# An antibody Fv against a formylmethanofuran dehydrogenase subunit E domain protein

The starting design is an antibody Fv that sits across strands, loops and helices of its target, a formylmethanofuran dehydrogenase subunit E domain-containing protein from Eubacteriales.

Target sequence: MIQEKVVIRDKNDIIEITYNDILKYHGREMIGGAALAFKIMLMTFPKLSDEIPQRGKFSFYSGIGKNGKGIIDAAEMVMRVKTYGNLELDMDYSNDKMGQEAPGGGRYYFEIGYDGKLIKLYLKEGIIPTEFINYSKLSHKCKAENIDMRIEDKEKLLSLRKELASSIMASKPEELFVIVK

Starting design: VH: EVQLQESGPSLVKPSQTLSLTCSVTGDSVTSKHWSWIRKFPGNKLEYMGYISYDGKTKYHPSLKSRISITRDTSKNQYYLQLNSVTTEDTATYYCASRNGKVWGAGTTVTVSS VL: DIVLTQSPATLSVTPGDSVSLSCRASQSVQGLLHWYQQKSHESPRLLIKYEDMLQSGIPSRFSGSGSGTDFTLSINSVETEDFGMYFCQQTVKSPFTFGGGTKLEIK

Here is the predicted structure of the unmutated complex.
């Protein structure tokens, strides 16, 4: 089975990065978001550059704000957009109805730039299951109220996170996203 | 290097329309989101609104009936139009990137008869 | 509208002191809280984005912290170049709003 990878240049070094490499950086919590960002980069890098892209020339915008920790970590691990100061996080995107609403607010809408080119894309409806959204909202509520989440609900959320990540990783990027013209 | 420069009148009479231009160099006006922000006497800042990369706008609700933010891609400029001004619109007006990283120098506009 | 309340309005300090500036939001801003500095006759300068993300070129004596509705800008060992106005801003919901500012001045 061929393992997908994204390829970047860091100064003179060529680095190949798999989804599993991203998880070594992020950990095991927000693995669905990490998978989404991996697929975004897999789809967009060939469209943004004819050559292996150089770290430092990327920009990244996420419409799900700071709650997209898996997405942010994946983008940082690969592109260094946080390190280079080219990360933008937002929840009040003015272009209505692009992307499914996220459990913590905002929409699954993203922009990725490289060396003067910009690609805008959003997640298709139905990719993020309602049950995942409901348990993610429950988790946010429990944290906000300083209440321990029930063990059964934690286990269900963990299972839903794994299922979502597997589904995203089994999909071609074109099945997940719509590129905005 | 991205640079922003405001231009326009420094004095506008009440009931007239305030029109300002922001000239963008080092980047395309269509590649980012751009905003107008003003600072009143007394150091109060107000985020007036922004224009997104696709031309859509968001405005402060108190200004919605009087404000227009537009752009001209051929000139690489974006604009503020504020109708029916009063002395309460006296302020220093800034153009800025929406992410807050790049600001123009500001232009002071006085509304007075 | 989300109201940001900054305190104190004025903070008088001697260079070398460490200080904390407060920004309180009327509702959760979900970490989309930013800090600006504005010196006399200058444009605002972005110091910190997203609560705690120090911007490039900003000295490490600046740091941000907070949660939900309560945010702090800290300056460890104030230098003479740090005197001026400080504003917080939220960008979680339009209209984006600023706090009323804190003036940091020499004692």
């Amino acid at each position: 089975m061929i393992q997908e990878k994204v390829v970047i240049r860091d100064k003179n070094d060529i680095i190949e990065i798999t989804y599993n490499d991203i998880l070594k950086y992020h950990g095991r919590e927000m693995i669905g978001g990490a998978a989404l960002a991996f697929k975004i980069m897999l789809m967009t890098f060939p469209k943004l550059s004819d050559e292996i892209p150089q770290r430092g020339k990327f920009s990244f915008y996420s419409g799900i704000g700071k709650n997209g920790k898996g997405i942010i970590d994946a983008a940082e691990m690969v592109m260094r957009v946080k390190t280079y100061g080219n990360l933008e996080l937002d929840m009040d995107y003015s272009n209505d109805k692009m992307g499914q609403e996220a459990p913590g607010g905002g929409r699954y809408y993203f922009e990725i730039g490289y060396d003067g080119k910009l690609i805008k894309l959003y997640l298709k409806e139905g990719i993020i299951p309602t049950e995942f959204i409901n348990y993610s909202k429950l988790s946010h509520k429990c944290k906000a109220e300083n209440i321990d989440m029930r063990i059964e609900d934690k286990e269900k959320l963990l299972s839903l996170r794994k299922e979502l990540a597997s589904s995203i990783m089994a999909s071609k990027p074109e099945e997940l996203f719509v590129i905005v013209k | 290097e991205v640079q922003l420069q405001e231009s326009g009148p420094s004095l506008v009479k009440p009931s007239q329309t305030l029109s300002l231009t922001c000239s963008v160099t080092g980047d395309s006006v269509t590649s980012k989101h751009w905003s107008w922000i003003r600072k009143f006497p007394g150091n109060k800042l107000e985020y007036m609104g922004y224009i997104s990369y696709d031309g859509k706008t968001k405005y402060h609700p108190s200004l919605k009936s009087r404000i227009s933010i537009t752009r001209d891609t051929s000139k690489n400029q974006y604009y503020l139009q504020l109708n029916s001004v009063t002395t309460e619109d006296t302020a220093t007006y800034y153009c800025a990137s929406r992410n807050g990283k790049v600001w123009g120098a500001g232009t002071t506009v006085t509304v007075s008869s | 509208d989300i109201v940001l309340t900054q305190s104190p309005a004025t903070l008088s300090v001697t260079p070398g002191d460490s200080v904390s500036l407060s920004c309180r939001a009327s509702q959760s801003v979900q970490g989309l809280l930013h800090w600006y500095q504005q010196k006399s006759h200058e444009s605002p300068r972005l110091l910190i984005k997203y609560e705690d993300m120090l911007q490039s070129g900003i000295p490490s004596r600046f740091s941000g912290s907070g949660s939900g509705t309560d945010f702090t800008l800290s300056i460890n060992s104030v230098e003479t170049e740090d005197f001026g106005m400080y504003f917080c801003q939220q960008t979680v919901k339009s209209p984006f709003t600023f706090g009323g500012g804190t003036k940091l001045e020499i004692k």

Binder residues carry H: for the heavy chain or L: for the light chain, and target residues have no prefix. Numbering runs sequentially along each chain.

CDR-H2 lies along the target from Asp92 to Asp96 and reaches Glu111, while CDR-H3 meets Tyr61, Gly85 and Asp90. On the light chain, CDR-L1 rests on Met91, CDR-L2 contacts Lys66, Lys82 and the strand around Leu89, and CDR-L3 meets Asp92.

All structures here are computer models, and every effect on binding is predicted from them, not measured. Each variant is made from and compared with the working design, the best one so far.

## The light-chain loops and CDR-H3

What happens when L:L32R puts a positive charge in CDR-L1?

Predicted binding is much weaker. L:Leu32 lies against the target's Asp90 and Met91, whereas the arginine variant cannot be placed reliably on the target. A long, charged side chain may fit this spot poorly, even with an aspartate nearby.

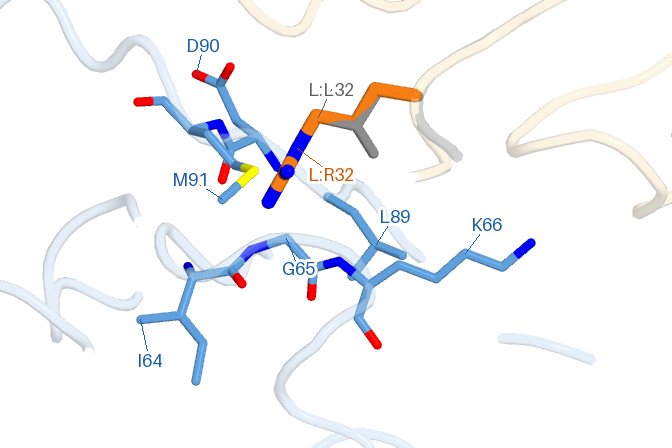
L:L32R is laid onto the earlier design's pose, with the old side chain gray, the new one orange and target residues, including Asp90 and Met91, blue. Here and below, any dashes link polar atoms that lie close in one sampled model; the text counts only contacts that most of the models share.

How does the CDR-L2 swap L:D52A affect the complex?

It is predicted to destabilize the complex greatly. L:Asp52 only grazes Lys66, and alanine makes no lasting contact. Elsewhere, H:Tyr53 stops packing against Tyr109 and L:Tyr50 against Glu88, while CDR-H2 gains hydrogen bonds to Glu111 and Tyr93. These mixed shifts do not explain so large a loss.

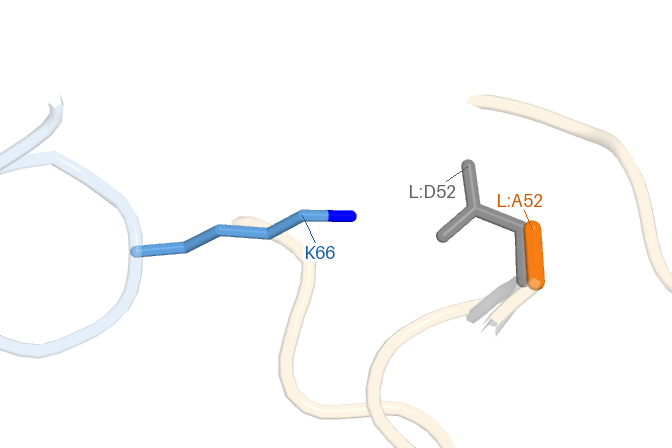
L:D52A is shown beside the target's Lys66.

What does lysine do at the next position, in L:M53K?

Predicted affinity decreases sharply. L:Met53 rests against the target's Lys82, and the variant has no dependable pose from which to read new contacts. Repulsion between the lysines is a plausible cause, as is the loss of nonpolar packing.

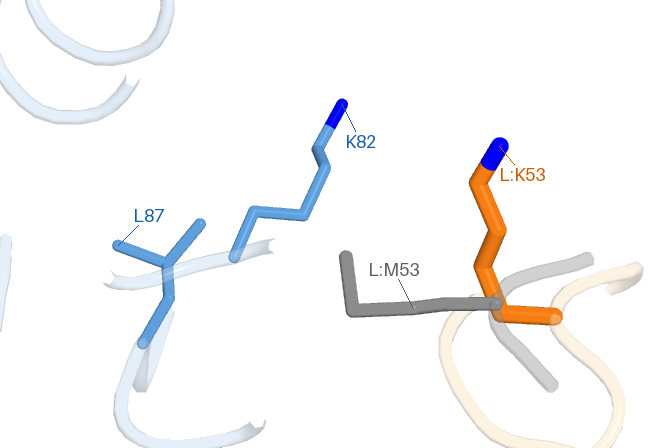
L:M53K appears with the target's Lys82 and Leu87.

What follows from H:K101N in CDR-H3?

Predicted binding is about the same, and the working design keeps its lysine. H:Lys101 donates a hydrogen bond to the backbone of Gly85, which the shorter asparagine merely brushes. That bond seems to contribute little.

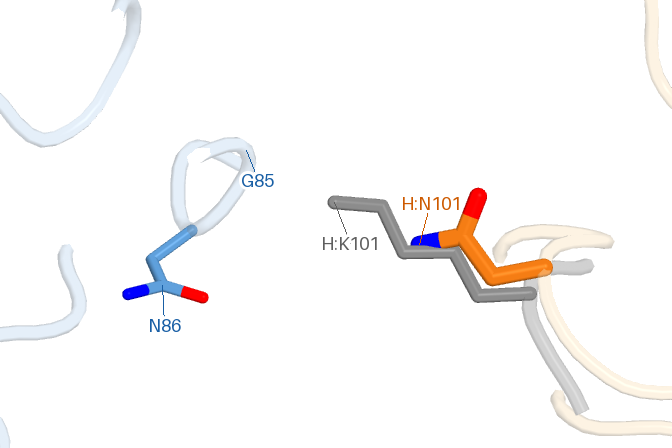
H:K101N is drawn near the target's Gly85 and Asn86.

How do L:Y50V and L:F96H fare together?

The pair is predicted to weaken binding greatly. L:Tyr50 packs against Glu88 and Leu89, hydrogen-bonds to the Leu89 backbone and uses its own backbone to bond with Lys66. Valine offers only packing, against Lys66 and Leu89. In CDR-L3, histidine replaces phenylalanine's packing against Asp92 with a hydrogen bond, while L:Ser94 loses a bond to that aspartate. Heavy-chain contacts also shift, and this variant cannot separate the effects of its swaps.

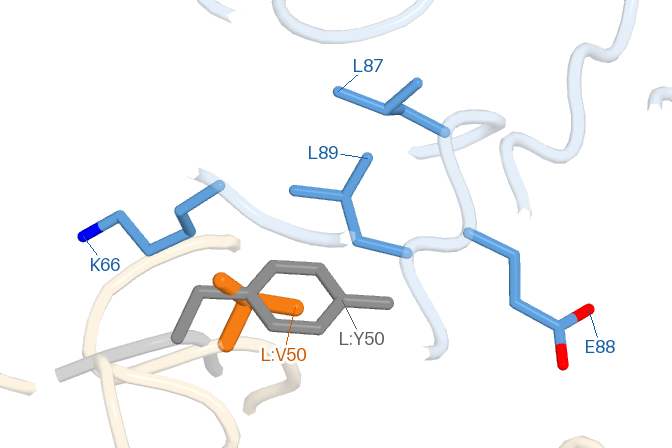
L:Y50V is shown with the target's Lys66, Leu87, Glu88 and Leu89.

What does a negative charge in CDR-L1 do, as in L:L32E?

It is predicted to destabilize the complex severely, and again no reliable pose emerges. Since both charges fare badly in place of L:Leu32, its compact, nonpolar fit against Asp90 and Met91 is probably what matters.

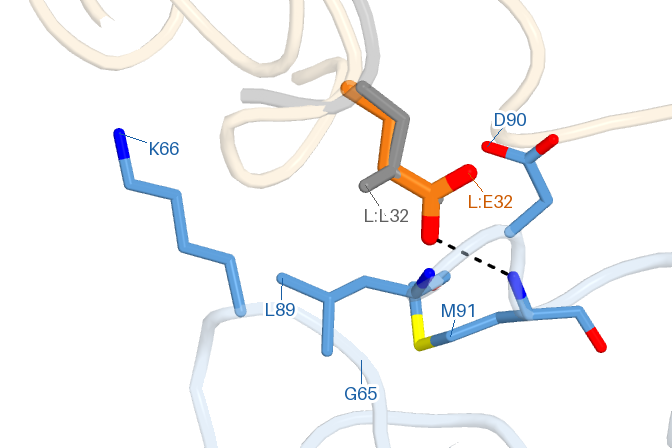
L:L32E appears among target residues including Leu89, Asp90 and Met91.

## CDR-H2 and CDR-L2 at the target's strands

How does the aliphatic swap H:Y53I compare with the working design?

Predicted affinity decreases steeply. H:Tyr53 hydrogen-bonds to Tyr93 and Tyr109 and lies against both, as well as Glu111 and Lys120. Isoleucine just skims Leu118, and H:Lys56 loses its contact with Asn95. The site appears to need more reach or a polar tip.

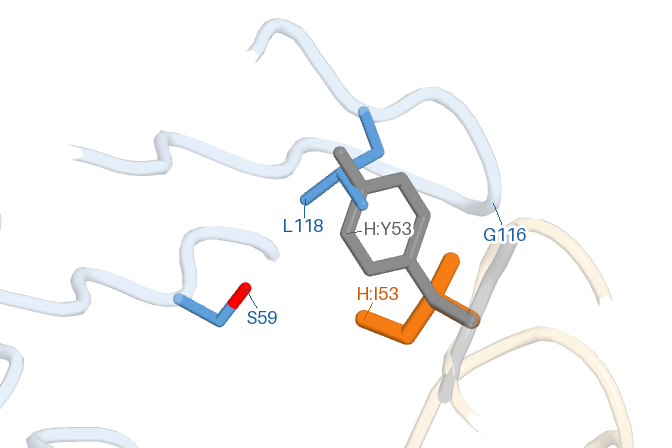
H:Y53I is shown near the target's Ser59, Gly116 and Leu118, with the old binder laid onto the new pose.

What happens when L:M53W puts a large ring in CDR-L2?

The swap is predicted to strengthen binding, and it enters the working design. Methionine rests only on Lys82, whereas tryptophan also covers Leu87 and Leu89. Its broad, uncharged ring probably buries more of this nonpolar patch, which would also fit lysine's poor result here. On the heavy chain, contact with Asn95 passes from H:Lys56 to H:Lys58.

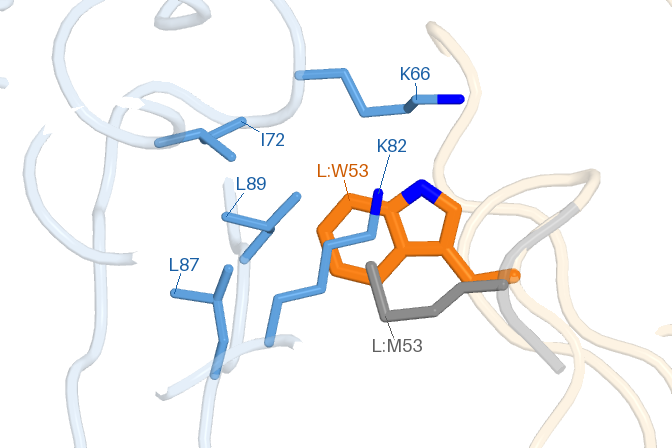
L:M53W is drawn with target residues including Ile72, Lys82, Leu87 and Leu89.

What is the effect of a positive charge in CDR-H2, through H:Y53K?

Predicted affinity increases, and the swap is carried forward with L:M53W. Before the swap, H:Tyr53 bonds to Tyr109 and lies against Glu111, Leu118 and Lys120. Lysine trades these contacts for a salt bridge with Glu111, a charge pairing that neither tyrosine nor isoleucine can offer and a likely source of the gain. Meanwhile, L:Trp53 reaches Ile72, though H:Lys58 leaves Asn95 and L:Tyr50 leaves Glu88.

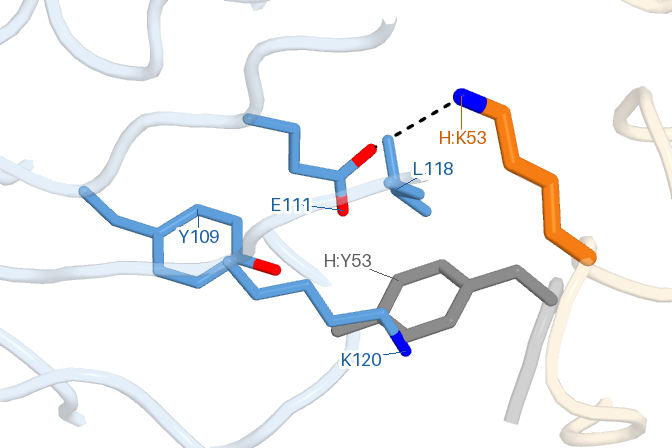
H:Y53K appears with the target's Tyr109, Glu111, Leu118 and Lys120.

## Around the target's acidic stretch and Lys66 loop

What comes of exchanging one basic residue for another in H:R98K?

Predicted affinity is essentially unchanged, so arginine stays. H:Arg98 forms salt bridges with Glu88 and Asp90, while lysine keeps only the Asp90 bridge. A positive charge near Asp90 may be enough.

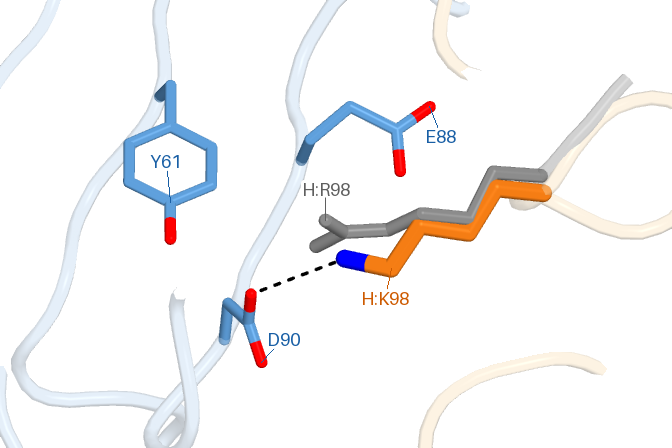
H:R98K is shown with the target's Tyr61, Glu88 and Asp90.

How does the complex respond to L:Q30E combined with L:F96L?

Together they are predicted to stabilize the complex, and both join the working design. L:Glu30 keeps glutamine's hydrogen bond to Asn67 and its packing against Met91 but loses a bond to the Gly104 backbone. L:Leu96, like the phenylalanine just before the swap, scarcely meets Asp92.

The new contacts are on the heavy chain, where H:His33 and H:Ser52 settle against Tyr93 and H:Tyr50 hydrogen-bonds to Asp92. The Fv may be seated better, but neither swap can be credited alone.

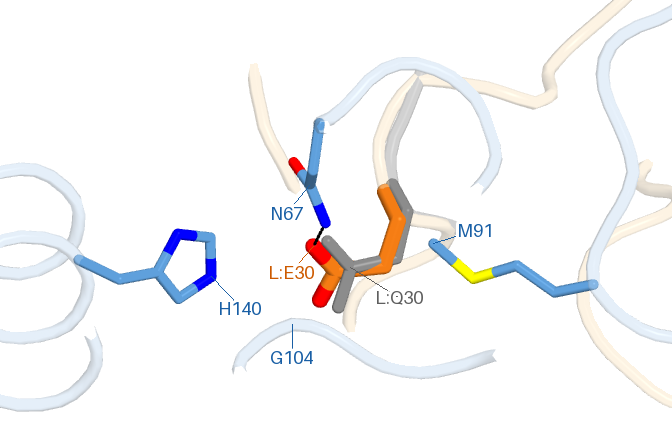
L:Q30E is drawn with the target's Asn67, Met91, Gly104 and His140.

What does neutralizing a CDR-L2 acid with L:E51Q do?

Predicted binding holds about level, and the swap is not adopted. The salt bridge from L:Glu51 to Lys66 gives way to a glancing contact. Such bridges can add little when water competes for the charges, which may be the case here.

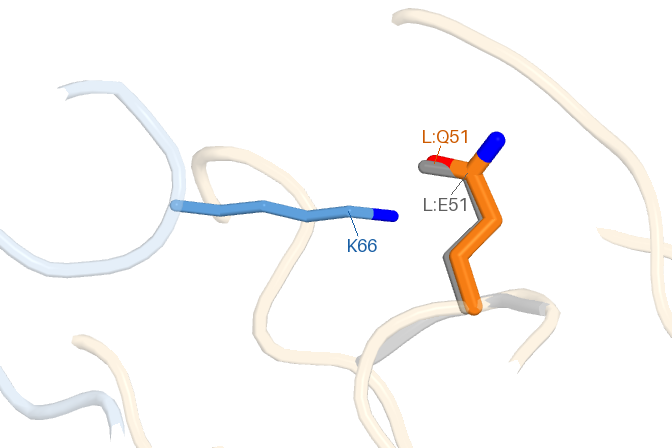
L:E51Q appears next to the target's Lys66.

How does arginine fare near Asp92, in H:Y50R?

Predicted binding is weaker. H:Tyr50 hydrogen-bonds to Asp92, but arginine finds no stable partner despite its complementary charge. H:Ser52 and H:Asp54 lose hold of Tyr93, and H:Asp54 also loses its salt bridge to Lys97, although H:Lys56 gains one with Asp96. Arginine seems to disturb how the loop sits.

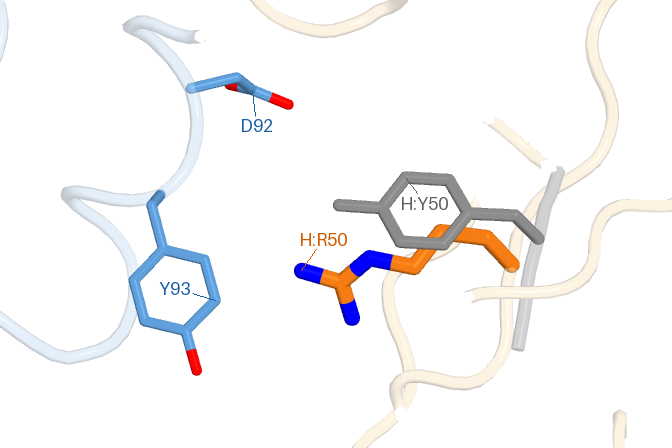
H:Y50R is shown beside the target's Asp92 and Tyr93.

What changes when L:G31S adds a small side chain to CDR-L1?

Predicted affinity hardly moves, and glycine is retained. L:Gly31 makes only faint contact with Lys66, whereas the variant presses both serine and L:Trp53 against it. Extra packing against this flexible side chain apparently brings little.

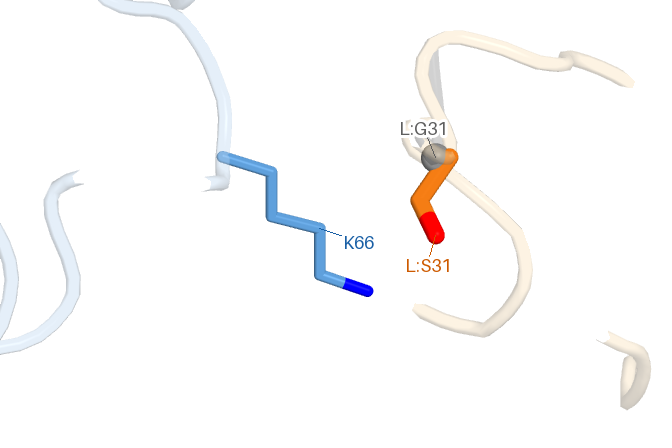
L:G31S is drawn with the target's Lys66.

## Contacts along Leu89, Asp92 and Tyr93

What does H:K53Y do in the present working design?

Restoring tyrosine is predicted to weaken binding greatly. The salt bridge to Glu111 disappears, and the ring rests only on Lys120. H:Tyr50 loses its bond to Asp92, while H:Ser52 and H:Asp54 lose their contacts with Tyr93. Lysine is thus favored in both backgrounds, and here it may also help position its neighbors.

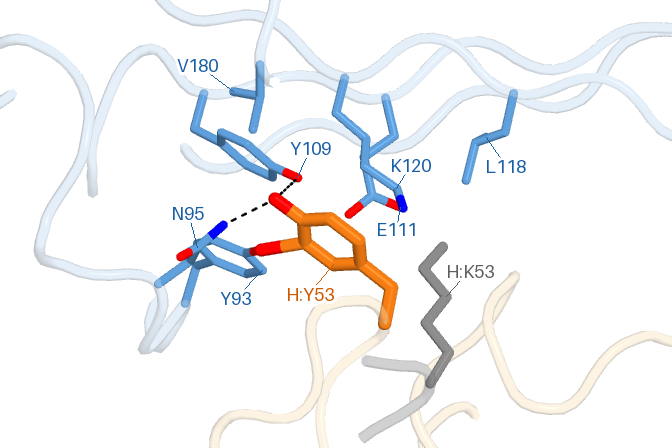
H:K53Y appears among target residues including Tyr93, Glu111 and Lys120.

What is the effect of L:Y50V by itself?

Predicted affinity decreases. Valine preserves packing against Lys66 and Leu89 but loses the hydrogen bonds to both. New bonds form from H:Asn99 to Glu88 and from L:Thr91 to Asp90, while CDR-H2 loses contacts with Asp92 and Tyr93. Tyrosine's hydrogen bonding probably matters, since it is missing in both valine variants. The backgrounds differ, so the larger earlier loss cannot simply be assigned to L:F96H.

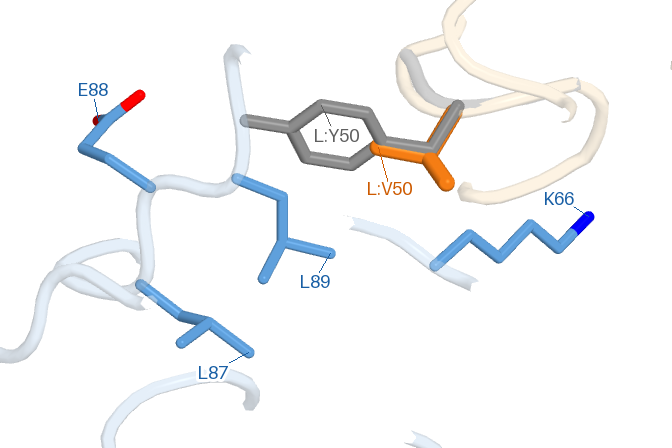
L:Y50V is shown against the target's Lys66, Leu87, Glu88 and Leu89.

What results from pairing H:D54Y with L:T91L?

The combination is predicted to destabilize the complex, and neither swap is kept. H:Asp54 hydrogen-bonds to Tyr93 and forms a salt bridge with Lys97, whereas tyrosine bonds to Glu111 and lies against it and Lys120. L:Leu91, like threonine, only brushes Asp90 and Asp92. H:Tyr50, H:Ser52 and H:Lys101 lose contacts as L:Leu32 gains one with Gly65. The missing aspartate is a plausible cause, but neither swap is tested alone.

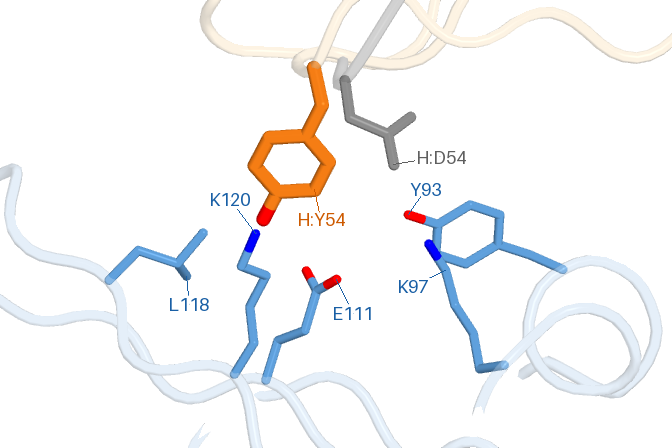
H:D54Y is drawn with target residues including Tyr93, Lys97, Glu111 and Lys120.

## The whole interface

The best design overall carries H:Y53K, L:Q30E, L:M53W and L:F96L. Its predicted binding is much stronger than that of the starting design, and its interface is modelled with confidence.

Final design: VH: EVQLQESGPSLVKPSQTLSLTCSVTGDSVTSKHWSWIRKFPGNKLEYMGYISKDGKTKYHPSLKSRISITRDTSKNQYYLQLNSVTTEDTATYYCASRNGKVWGAGTTVTVSS VL: DIVLTQSPATLSVTPGDSVSLSCRASQSVEGLLHWYQQKSHESPRLLIKYEDWLQSGIPSRFSGSGSGTDFTLSINSVETEDFGMYFCQQTVKSPLTFGGGTKLEIK

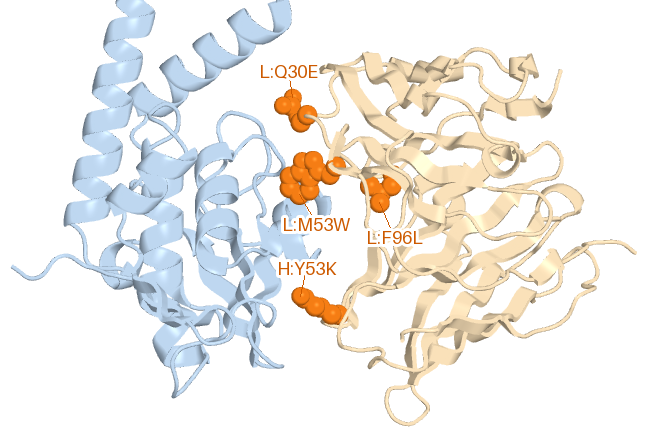
The whole final complex is shown with the target pale blue, the binder pale orange and the side chains that differ from the start as orange spheres.

On the light chain, the predictions favor uncharged side chains over the target's nonpolar surfaces. L:Trp53 supplies a large ring across Ile72, Lys82, Leu87 and Leu89, L:Leu32 fits against Leu89 through Met91, and L:Tyr50 combines packing with hydrogen bonding. They also favor keeping L:Asp52, which forms a salt bridge with Lys66 in the final model. L:Glu30 and L:Leu96 are supported only as a pair.

On the heavy chain, they favor well-placed charges and hydrogen bonds: H:Lys53 opposite Glu111, H:Tyr50 at Asp92 and, less certainly, H:Asp54 at Tyr93 and Lys97. H:Arg98 pairs with the acidic strand, where lysine serves about equally well. The swaps tried at H:Lys101, L:Glu51 and L:Gly31 make little predicted difference.

The predictions argue against either charge in place of L:Leu32, lysine in place of L:Trp53, alanine for L:Asp52, valine for L:Tyr50, arginine for H:Tyr50, and isoleucine or tyrosine for H:Lys53. A nearby acid on the target is not reason enough to add a positive charge, which appears to help only where it can reach its partner and leave the surrounding loops well seated.